Substitutions in an antibody Fv against a Streptomyces PqqD family protein

The target, a PqqD family protein from Streptomyces or possibly one domain of it: MTYRLADGVTVAETDGGTVILDLRTGAYRLLNESGAAVLRHLTEHGAQGDAPARAIAELSARHPEAADAIPGDVHLVVRALLEAKVVERS

The starting Fv, its heavy (H:) and light (L:) chains each numbered sequentially: VH: EVQLVESGGGLVQPGGSLRLSCAASGFTLSFLAMHWVRQAPGKGLEWVASIYLVIDDTSYADSVKGRFTISADTSKNTAYLQMNSLRAEDTAVYYCARPYHDEDDPESSAVYFGYWGQGTLVTVSS VL: DIQMTQSPSSLSASVGDRVTITCRASQSIGNRLAWYQQKPGKAPKLLIYSASTLQSGVPSRFSGSRSGTDFTLTISSLQPEDFATYYCQQDKSYPLTFGQGTKVEIK

Modelled complex:
Amino acid sequence: MTYRLADGVTVAETDGGTVILDLRTGAYRLLNESGAAVLRHLTEHGAQGDAPARAIAELSARHPEAADAIPGDVHLVVRALLEAKVVERS
Amino acid sequence: EVQLVESGGGLVQPGGSLRLSCAASGFTLSFLAMHWVRQAPGKGLEWVASIYLVIDDTSYADSVKGRFTISADTSKNTAYLQMNSLRAEDTAVYYCARPYHDEDDPESSAVYFGYWGQGTLVTVSS
Amino acid sequence: DIQMTQSPSSLSASVGDRVTITCRASQSIGNRLAWYQQKPGKAPKLLIYSASTLQSGVPSRFSGSRSGTDFTLTISSLQPEDFATYYCQQDKSYPLTFGQGTKVEIK
Repeated sequence: MTYRLADGVTVAETDGGTVILDLRTGAYRLLNESGAAVLRHLTEHGAQGDAPARAIAELSARHPEAADAIPGDVHLVVRALLEAKVVERS
Repeated sequence: EVQLVESGGGLVQPGGSLRLSCAASGFTLSFLAMHWVRQAPGKGLEWVASIYLVIDDTSYADSVKGRFTISADTSKNTAYLQMNSLRAEDTAVYYCARPYHDEDDPESSAVYFGYWGQGTLVTVSS
Repeated sequence: DIQMTQSPSSLSASVGDRVTITCRASQSIGNRLAWYQQKPGKAPKLLIYSASTLQSGVPSRFSGSRSGTDFTLTISSLQPEDFATYYCQQDKSYPLTFGQGTKVEIK
């Protein structure tokens, strides 16, 4: 399964974190560092069919105390991004 | 070991407000999808609210929209449910719950509540 | 919204009986259904997820199945600790919804 940023959605880096602007609705979302990592793995090249697994690996390495919870949480974030139409399957 | 402990329940008059807390241990809330589920006395289970903390995305049952707010404070490893404009029909035991995830499921985006707190009672009465 | 219609609302059974509880979804949900057990004064406990997969630590006398939008929880030989209320829950779409529950009582 591969993913891409939905048409009409832009991503910007700010001092406060990664910002998603949905030009279709005008909605504005601020991601924390971990949410930005998930989004980056979903939308950047080289993530052919394994973007959630790569995000899990990166985040588990950074947060070993949360390693048991991270796989489930990453998959739920991916579902939320799809439902909000921030990303789509490609 | 994953544990969830609710607190903040009590007796409140209609139109009042109450804030529930769900203290988590055995995992870190930074990536928490957290849910509130309630059960009126002698009745079934009703989903109330969800938060996907990483993207600050929230959803609510129609019965509580505009009155309840789900939030979290990761520095305290705690989720909250702020309940305003309370009504008699909000009387229930409130559970916080967290999804169970099967590591071997390649489509593991499901919301099955594998971890529950013991609940906190909210009574809305004159 | 997806309604989950659970039946029966209650039943009485003896230890050793085969017990069957059904849950019908108002529209297609695939296998996106869980079963919970709840005893008085306790939080629900997840028994089965993905319609038929047993949660770790759940006795093998519990099983789940699907036929279209009809879902079944079966207890092959009822034990004293199985007297409880059982709920189904769909997670196909928000709002997440539960069946109304089935109370299993000792005869």

Every structure and every judgment about binding below comes from computational prediction, not from measurement.

Mutant 1. Y to R at position H:52, in CDR-H2, was computed to be neutral. Neither the starting Fv nor the mutant could be placed reliably on the target, so there were no contacts to compare. The starting design remained the template.

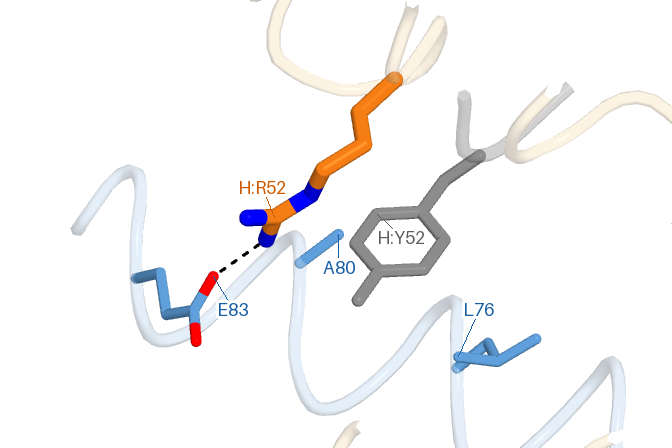
Y to R at position H:52 with target L76, A80 and E83, the old side chain in gray, the new one in orange and the target's residues in blue. Each close-up shows one of several predicted models, with close polar atoms joined by dashes; a bond that most other predictions lack is treated as absent in the text.

Mutant 2. D to N at position H:56 was level with the template by the score. The amide removed a negative charge from CDR-H2 while keeping nearly the same shape, but the placement of the Fv stayed uncertain and the substitution was dropped.

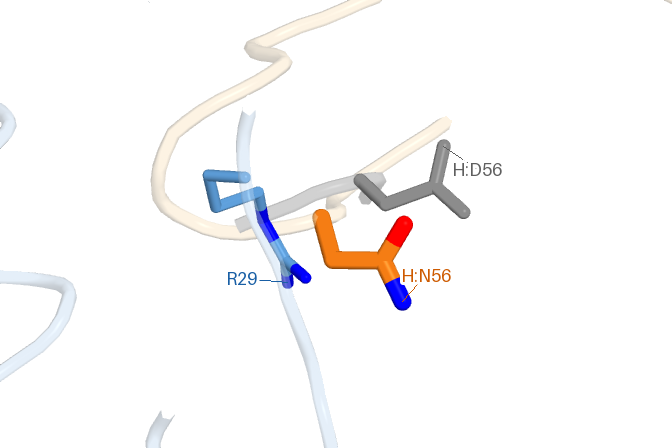
D to N at position H:56 with target R29, the old binder laid onto the new pose.

Mutant 3. R to Q at position H:98, at the base of CDR-H3, was computed to be unfavorable. The positive charge may have mattered to the loop or to its approach to the target, but with no dependable pose on either side, no contact could account for the loss. H:R98 stayed.

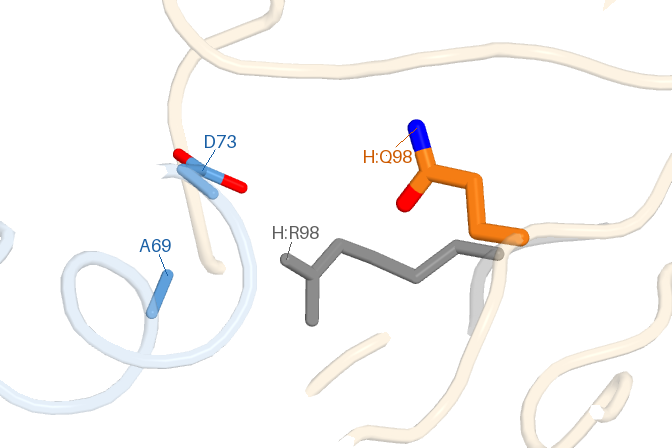
R to Q at position H:98 with target A69 and D73.

Mutant 4. Three substitutions, T to F at position H:28, H to V at position H:101 and A to E at position H:110, were together computed to make little difference. An aromatic ring in CDR-H1 and two changes in CDR-H3 still left the Fv without a settled position. Their separate effects were unknown, and none was kept.

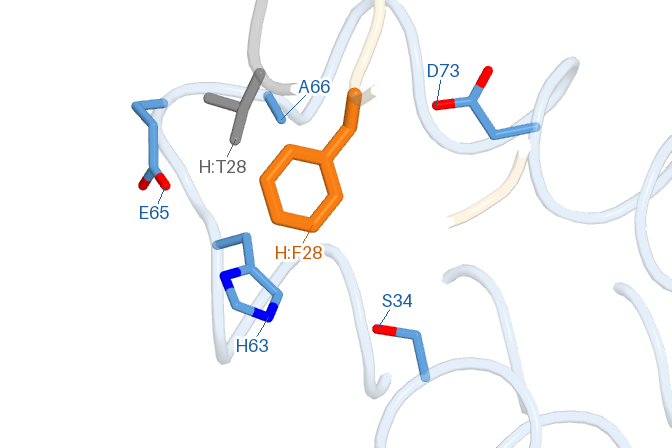
T to F at position H:28 with target S34, H63, E65, A66 and D73.

Mutant 5. V to S at position H:54 was far superior by the score and became the template. Where there had been no trustworthy pose, the Fv now docked with H:S54 of CDR-H2 hydrogen bonded to N32, in a loop of the target. The bond ran from main chain to main chain, so the serine's contribution was probably indirect. A small polar residue may have let the two backbones approach in a way that the β-branched valine hindered.

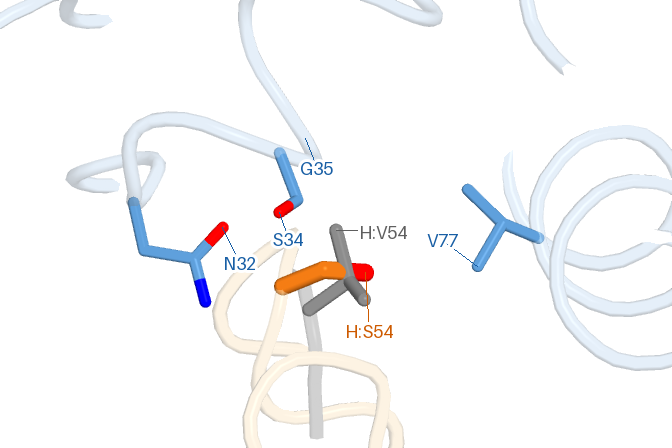
V to S at position H:54 with target N32, S34, G35 and V77.

Mutant 6. F to L at position H:31, in CDR-H1, left the score essentially where it was. The phenylalanine had rested against target S34, L59, I70 and D73, and the leucine reached the same residues. In this background either hydrophobic side chain seemed adequate for that helical surface, and the template kept H:F31.

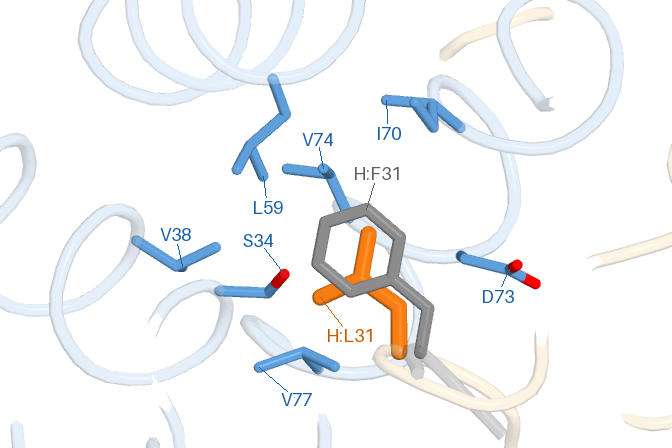
F to L at position H:31 with target S34, V38, L59, I70, D73, V74 and V77.

Mutant 7. L to G at position H:32 was computed to be favorable and was carried forward. The leucine had made no consistent contact with the target, and the glycine only grazed target D73. The larger change was next door, where H:F31 gave up target I70 and reached V38, V74 and V77. Removing an unused side chain plausibly gave CDR-H1 the room or flexibility to seat itself differently against the helices.

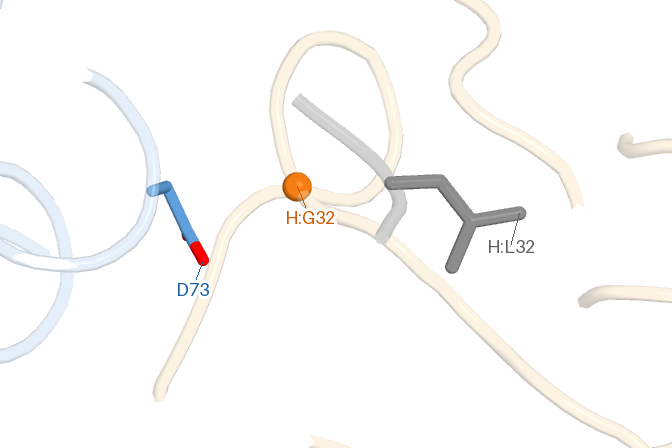
L to G at position H:32 with target D73.

Mutant 8. The combination of F to E at position H:31, S to V at position H:54 and V to W at position H:111 was far inferior by the score and was discarded. The Fv no longer docked reliably. Before, H:F31 had occupied a largely hydrophobic patch, H:S54 had bonded to target N32, and H:V111 had brushed target L76 and R79. A carboxylate would be expected to suit that patch poorly, especially beside target D73, and valine at H:54 had already been associated with uncertain docking. The tryptophan added considerable bulk as well, so no single substitution could be blamed.

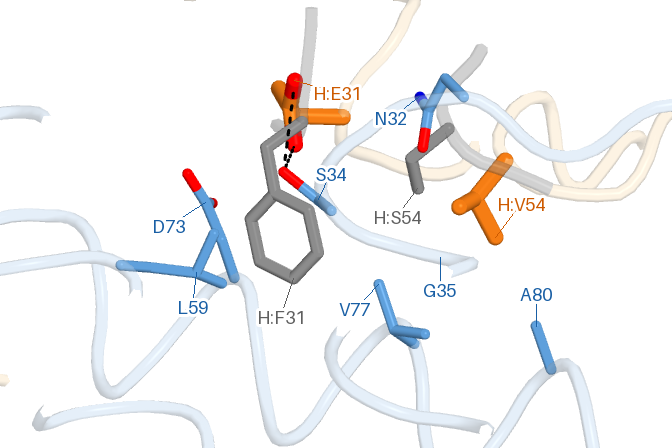
F to E at position H:31 and S to V at position H:54 with target N32, S34, G35, L59, D73, V77 and A80.

Mutant 9. F to L at position H:31, now beside H:G32, was superior by the score and entered the template. The phenylalanine had contacted target S34, V38, L59, D73, V74 and V77, whereas the leucine lay against S34, L59, I70 and D73. A narrower footprint did not explain the gain, though leucine may have fitted the altered loop more easily. The same substitution had been neutral in mutant 6, so its value appeared to depend on its neighbor.

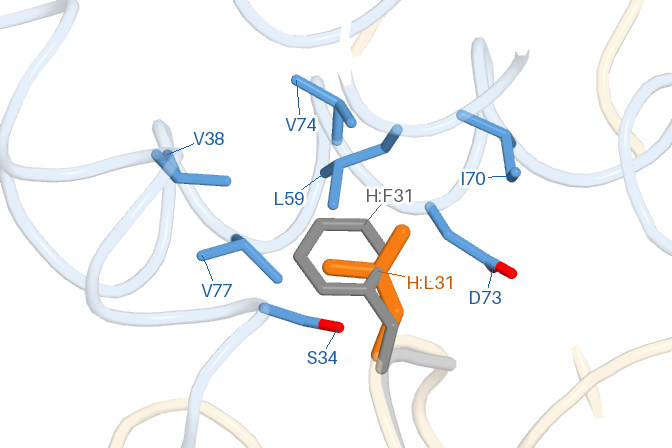
F to L at position H:31 with target S34, V38, L59, I70, D73, V74 and V77.

Mutant 10. D to E at position L:91, in CDR-L3, was computed to be neutral. The aspartate had made both a salt bridge and a backbone hydrogen bond with target R79, and the longer glutamate kept only the salt bridge. Elsewhere H:T28 gained target H63 and H:L31 gained V74 and V77, while H:D57 lost its salt bridge to R29 and H:S109 its packing against R79. Either acid seemed able to serve, and L:D91 was retained.

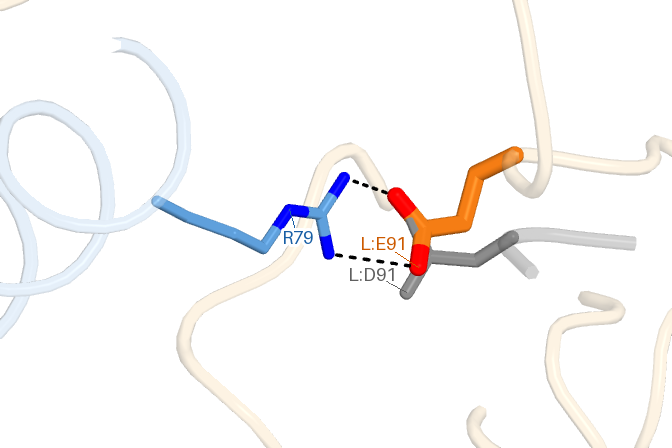
D to E at position L:91 with target R79.

Mutant 11. Together, L to F at position H:31, D to L at position H:56 and D to E at position H:57 were computed to be strongly unfavorable, and the template stood. The phenylalanine kept the leucine's contacts and added target H63, and H:E57 preserved the salt bridge to target R29. H:D56, however, had lain against R29 and hydrogen bonded to both it and the backbone of target L30, whereas H:L56 merely leaned on L30. H:Y52 also lost target L76, although H:L53 gained a backbone hydrogen bond to N32. Loss of polar pairing with the target's strand was a likely cause, but it was not isolated, and phenylalanine at H:31 had already proved inferior in this background.

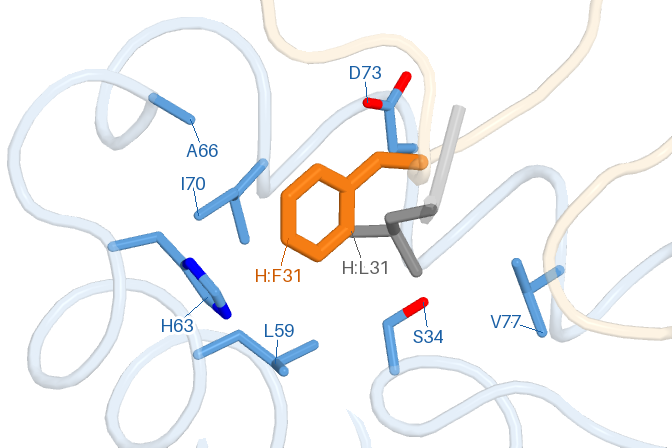
L to F at position H:31 with target S34, L59, H63, A66, I70, D73 and V77.

Mutant 12. By the score, D to G at position H:57 was about equal to the template and was not adopted. The salt bridge to target R29 gave way to a glancing contact, while H:T28 picked up target H63 and H:L31 picked up V77. That ion pair was apparently dispensable, or at least easily compensated.

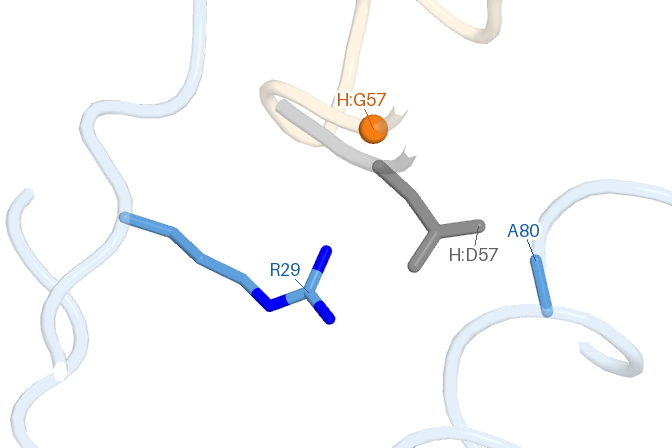
D to G at position H:57 with target R29 and A80.

Mutant 13. G to N at position H:32 was inferior by the score, so the glycine remained. The asparagine turned a marginal contact with target D73 into a hydrogen bond, and H:E107 gained target H75, but H:D56 lost its bond to the backbone of target L30. Since both leucine and asparagine fared worse than glycine, the position probably needed space or backbone freedom more than an added interaction.

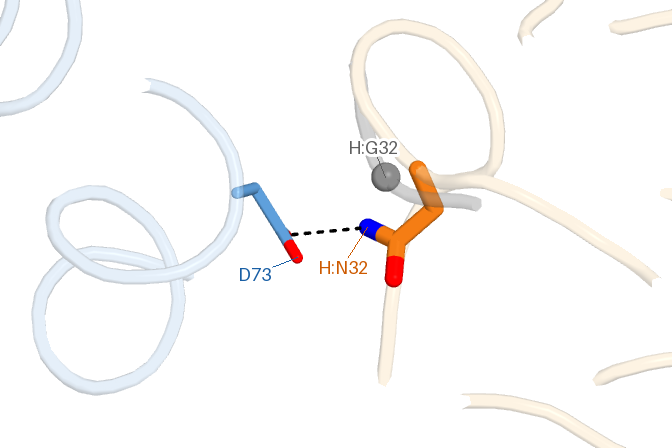
G to N at position H:32 with target D73.

Mutant 14. I to V at position H:55 was computed to have no appreciable effect. The isoleucine had nestled among target L31, V77, A80 and L81, between a loop and a helix. The shorter valine kept L31 and L81 and added a backbone hydrogen bond to target R29, while H:T28 reached H63 and H:L31 reached V77. This hydrophobic site seemed to tolerate the loss of one carbon, and the template kept H:I55.

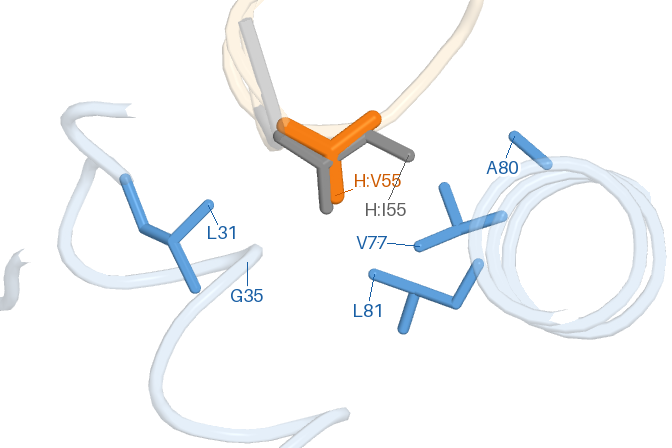
I to V at position H:55 with target L31, G35, V77, A80 and L81.

Mutant 15. I to Q at position H:55 was computed to be unfavorable and was set aside. The glutamine touched target L31 and V77 but not A80 or L81. H:Y52 lost target L76 and H:D56 lost its bond to the L30 backbone, and gains by H:T28 at H63 and H:L31 at V74 and V77 did not compensate. Set beside the valine result, this suggested that the site called for a branched hydrocarbon and that a polar amide there unsettled CDR-H2.

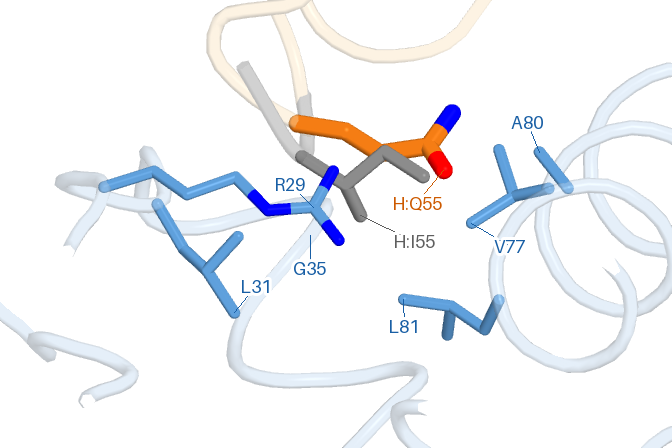
I to Q at position H:55 with target R29, L31, G35, V77, A80 and L81.

Mutant 16. Y to R at position H:52, S to F at position H:108 and V to I at position H:111 were jointly superior by the score, and all three joined the template. The arginine lay along target L76 and V77 as the tyrosine had, presumably using its aliphatic stem. H:F108 had less contact with target H75 than the serine, and H:I111 only skimmed L76 and R79, like the valine. H:D57 lost its salt bridge, while H:T28 gained target H63 and H:L31 gained V74 and V77. Those gains had also appeared in neutral and inferior mutants, so the contacts left the improvement unexplained. The arginine had been tried alone only in a design that did not dock reliably, and no one substitution could be credited.

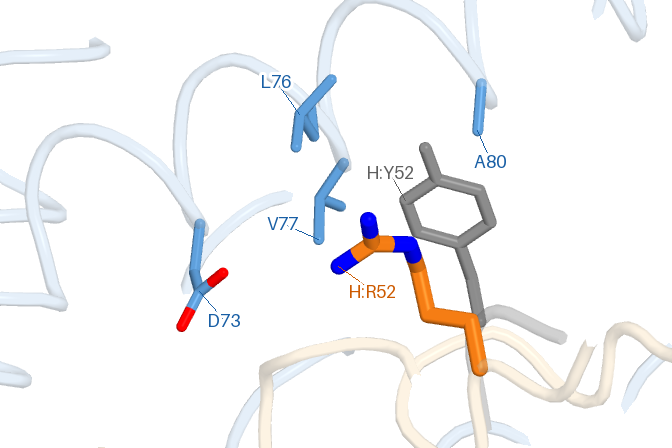
Y to R at position H:52 with target D73, L76, V77 and A80.

Mutant 17. L to S at position H:53 was computed to be neutral and was not kept. Both residues made only fleeting contact with target N32. Unlike its neighbors H:54 and H:55, this position seemed to ask little of its side chain.

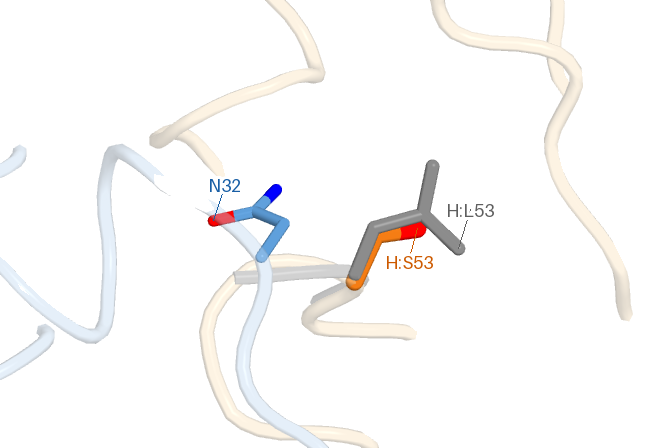
L to S at position H:53 with target N32.

The best design overall was mutant 16, far superior to the start by the score and with a confidently predicted interface. It carried H:L31, H:G32, H:R52, H:S54, H:F108 and H:I111 as its substitutions.

Its sequence: VH: EVQLVESGGGLVQPGGSLRLSCAASGFTLSLGAMHWVRQAPGKGLEWVASIRLSIDDTSYADSVKGRFTISADTSKNTAYLQMNSLRAEDTAVYYCARPYHDEDDPEFSAIYFGYWGQGTLVTVSS VL: DIQMTQSPSSLSASVGDRVTITCRASQSIGNRLAWYQQKPGKAPKLLIYSASTLQSGVPSRFSGSRSGTDFTLTISSLQPEDFATYYCQQDKSYPLTFGQGTKVEIK

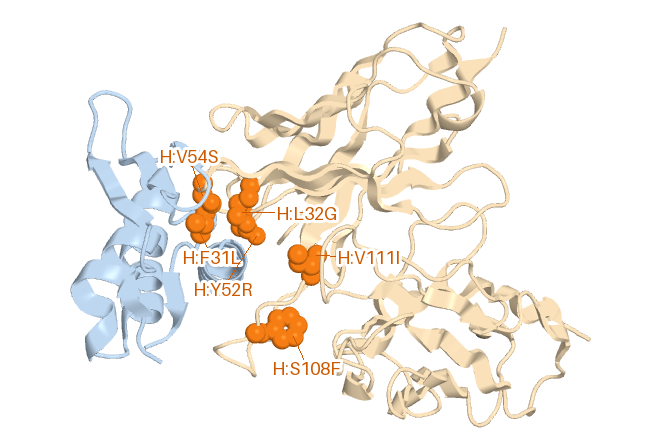
The whole final complex, with the target in pale blue, the binder in pale orange and the side chains that differ from the start as orange spheres.

The predictions favored a binder whose CDR-H2 paired with the target's strand and loop from R29 to N32. That meant a small residue, serine, at H:54 for main-chain bonding to N32, isoleucine or valine at H:55 against L31 and L81, and a hydrogen-bonding residue such as aspartate at H:56 for the L30 backbone. In CDR-H1 they favored leucine at H:31, covering target S34, L59, I70, D73, V74 and V77, with glycine beside it at H:32. H:S30 added hydrogen bonds to N32 and S34, and H:T28 lay against H63 and A66.

Along the target helix from G72 to R79, the model paired complementary charges, H:R98 with D73 and an acid at L:91 with R79, although L:R32 left a like charge near R79. H:R52 and H:P99 covered L76, while H:H101 met G72 and H:P106, H:E107 and H:S109 gathered around H75. Positions H:53 and H:57 appeared tolerant.

The predictions disfavored valine at H:54, leucine or asparagine at H:32, glutamine at H:55 and glutamine in place of H:R98. A charge at H:31 and a hydrophobe at H:56 also looked best avoided, though each was seen only alongside other substitutions.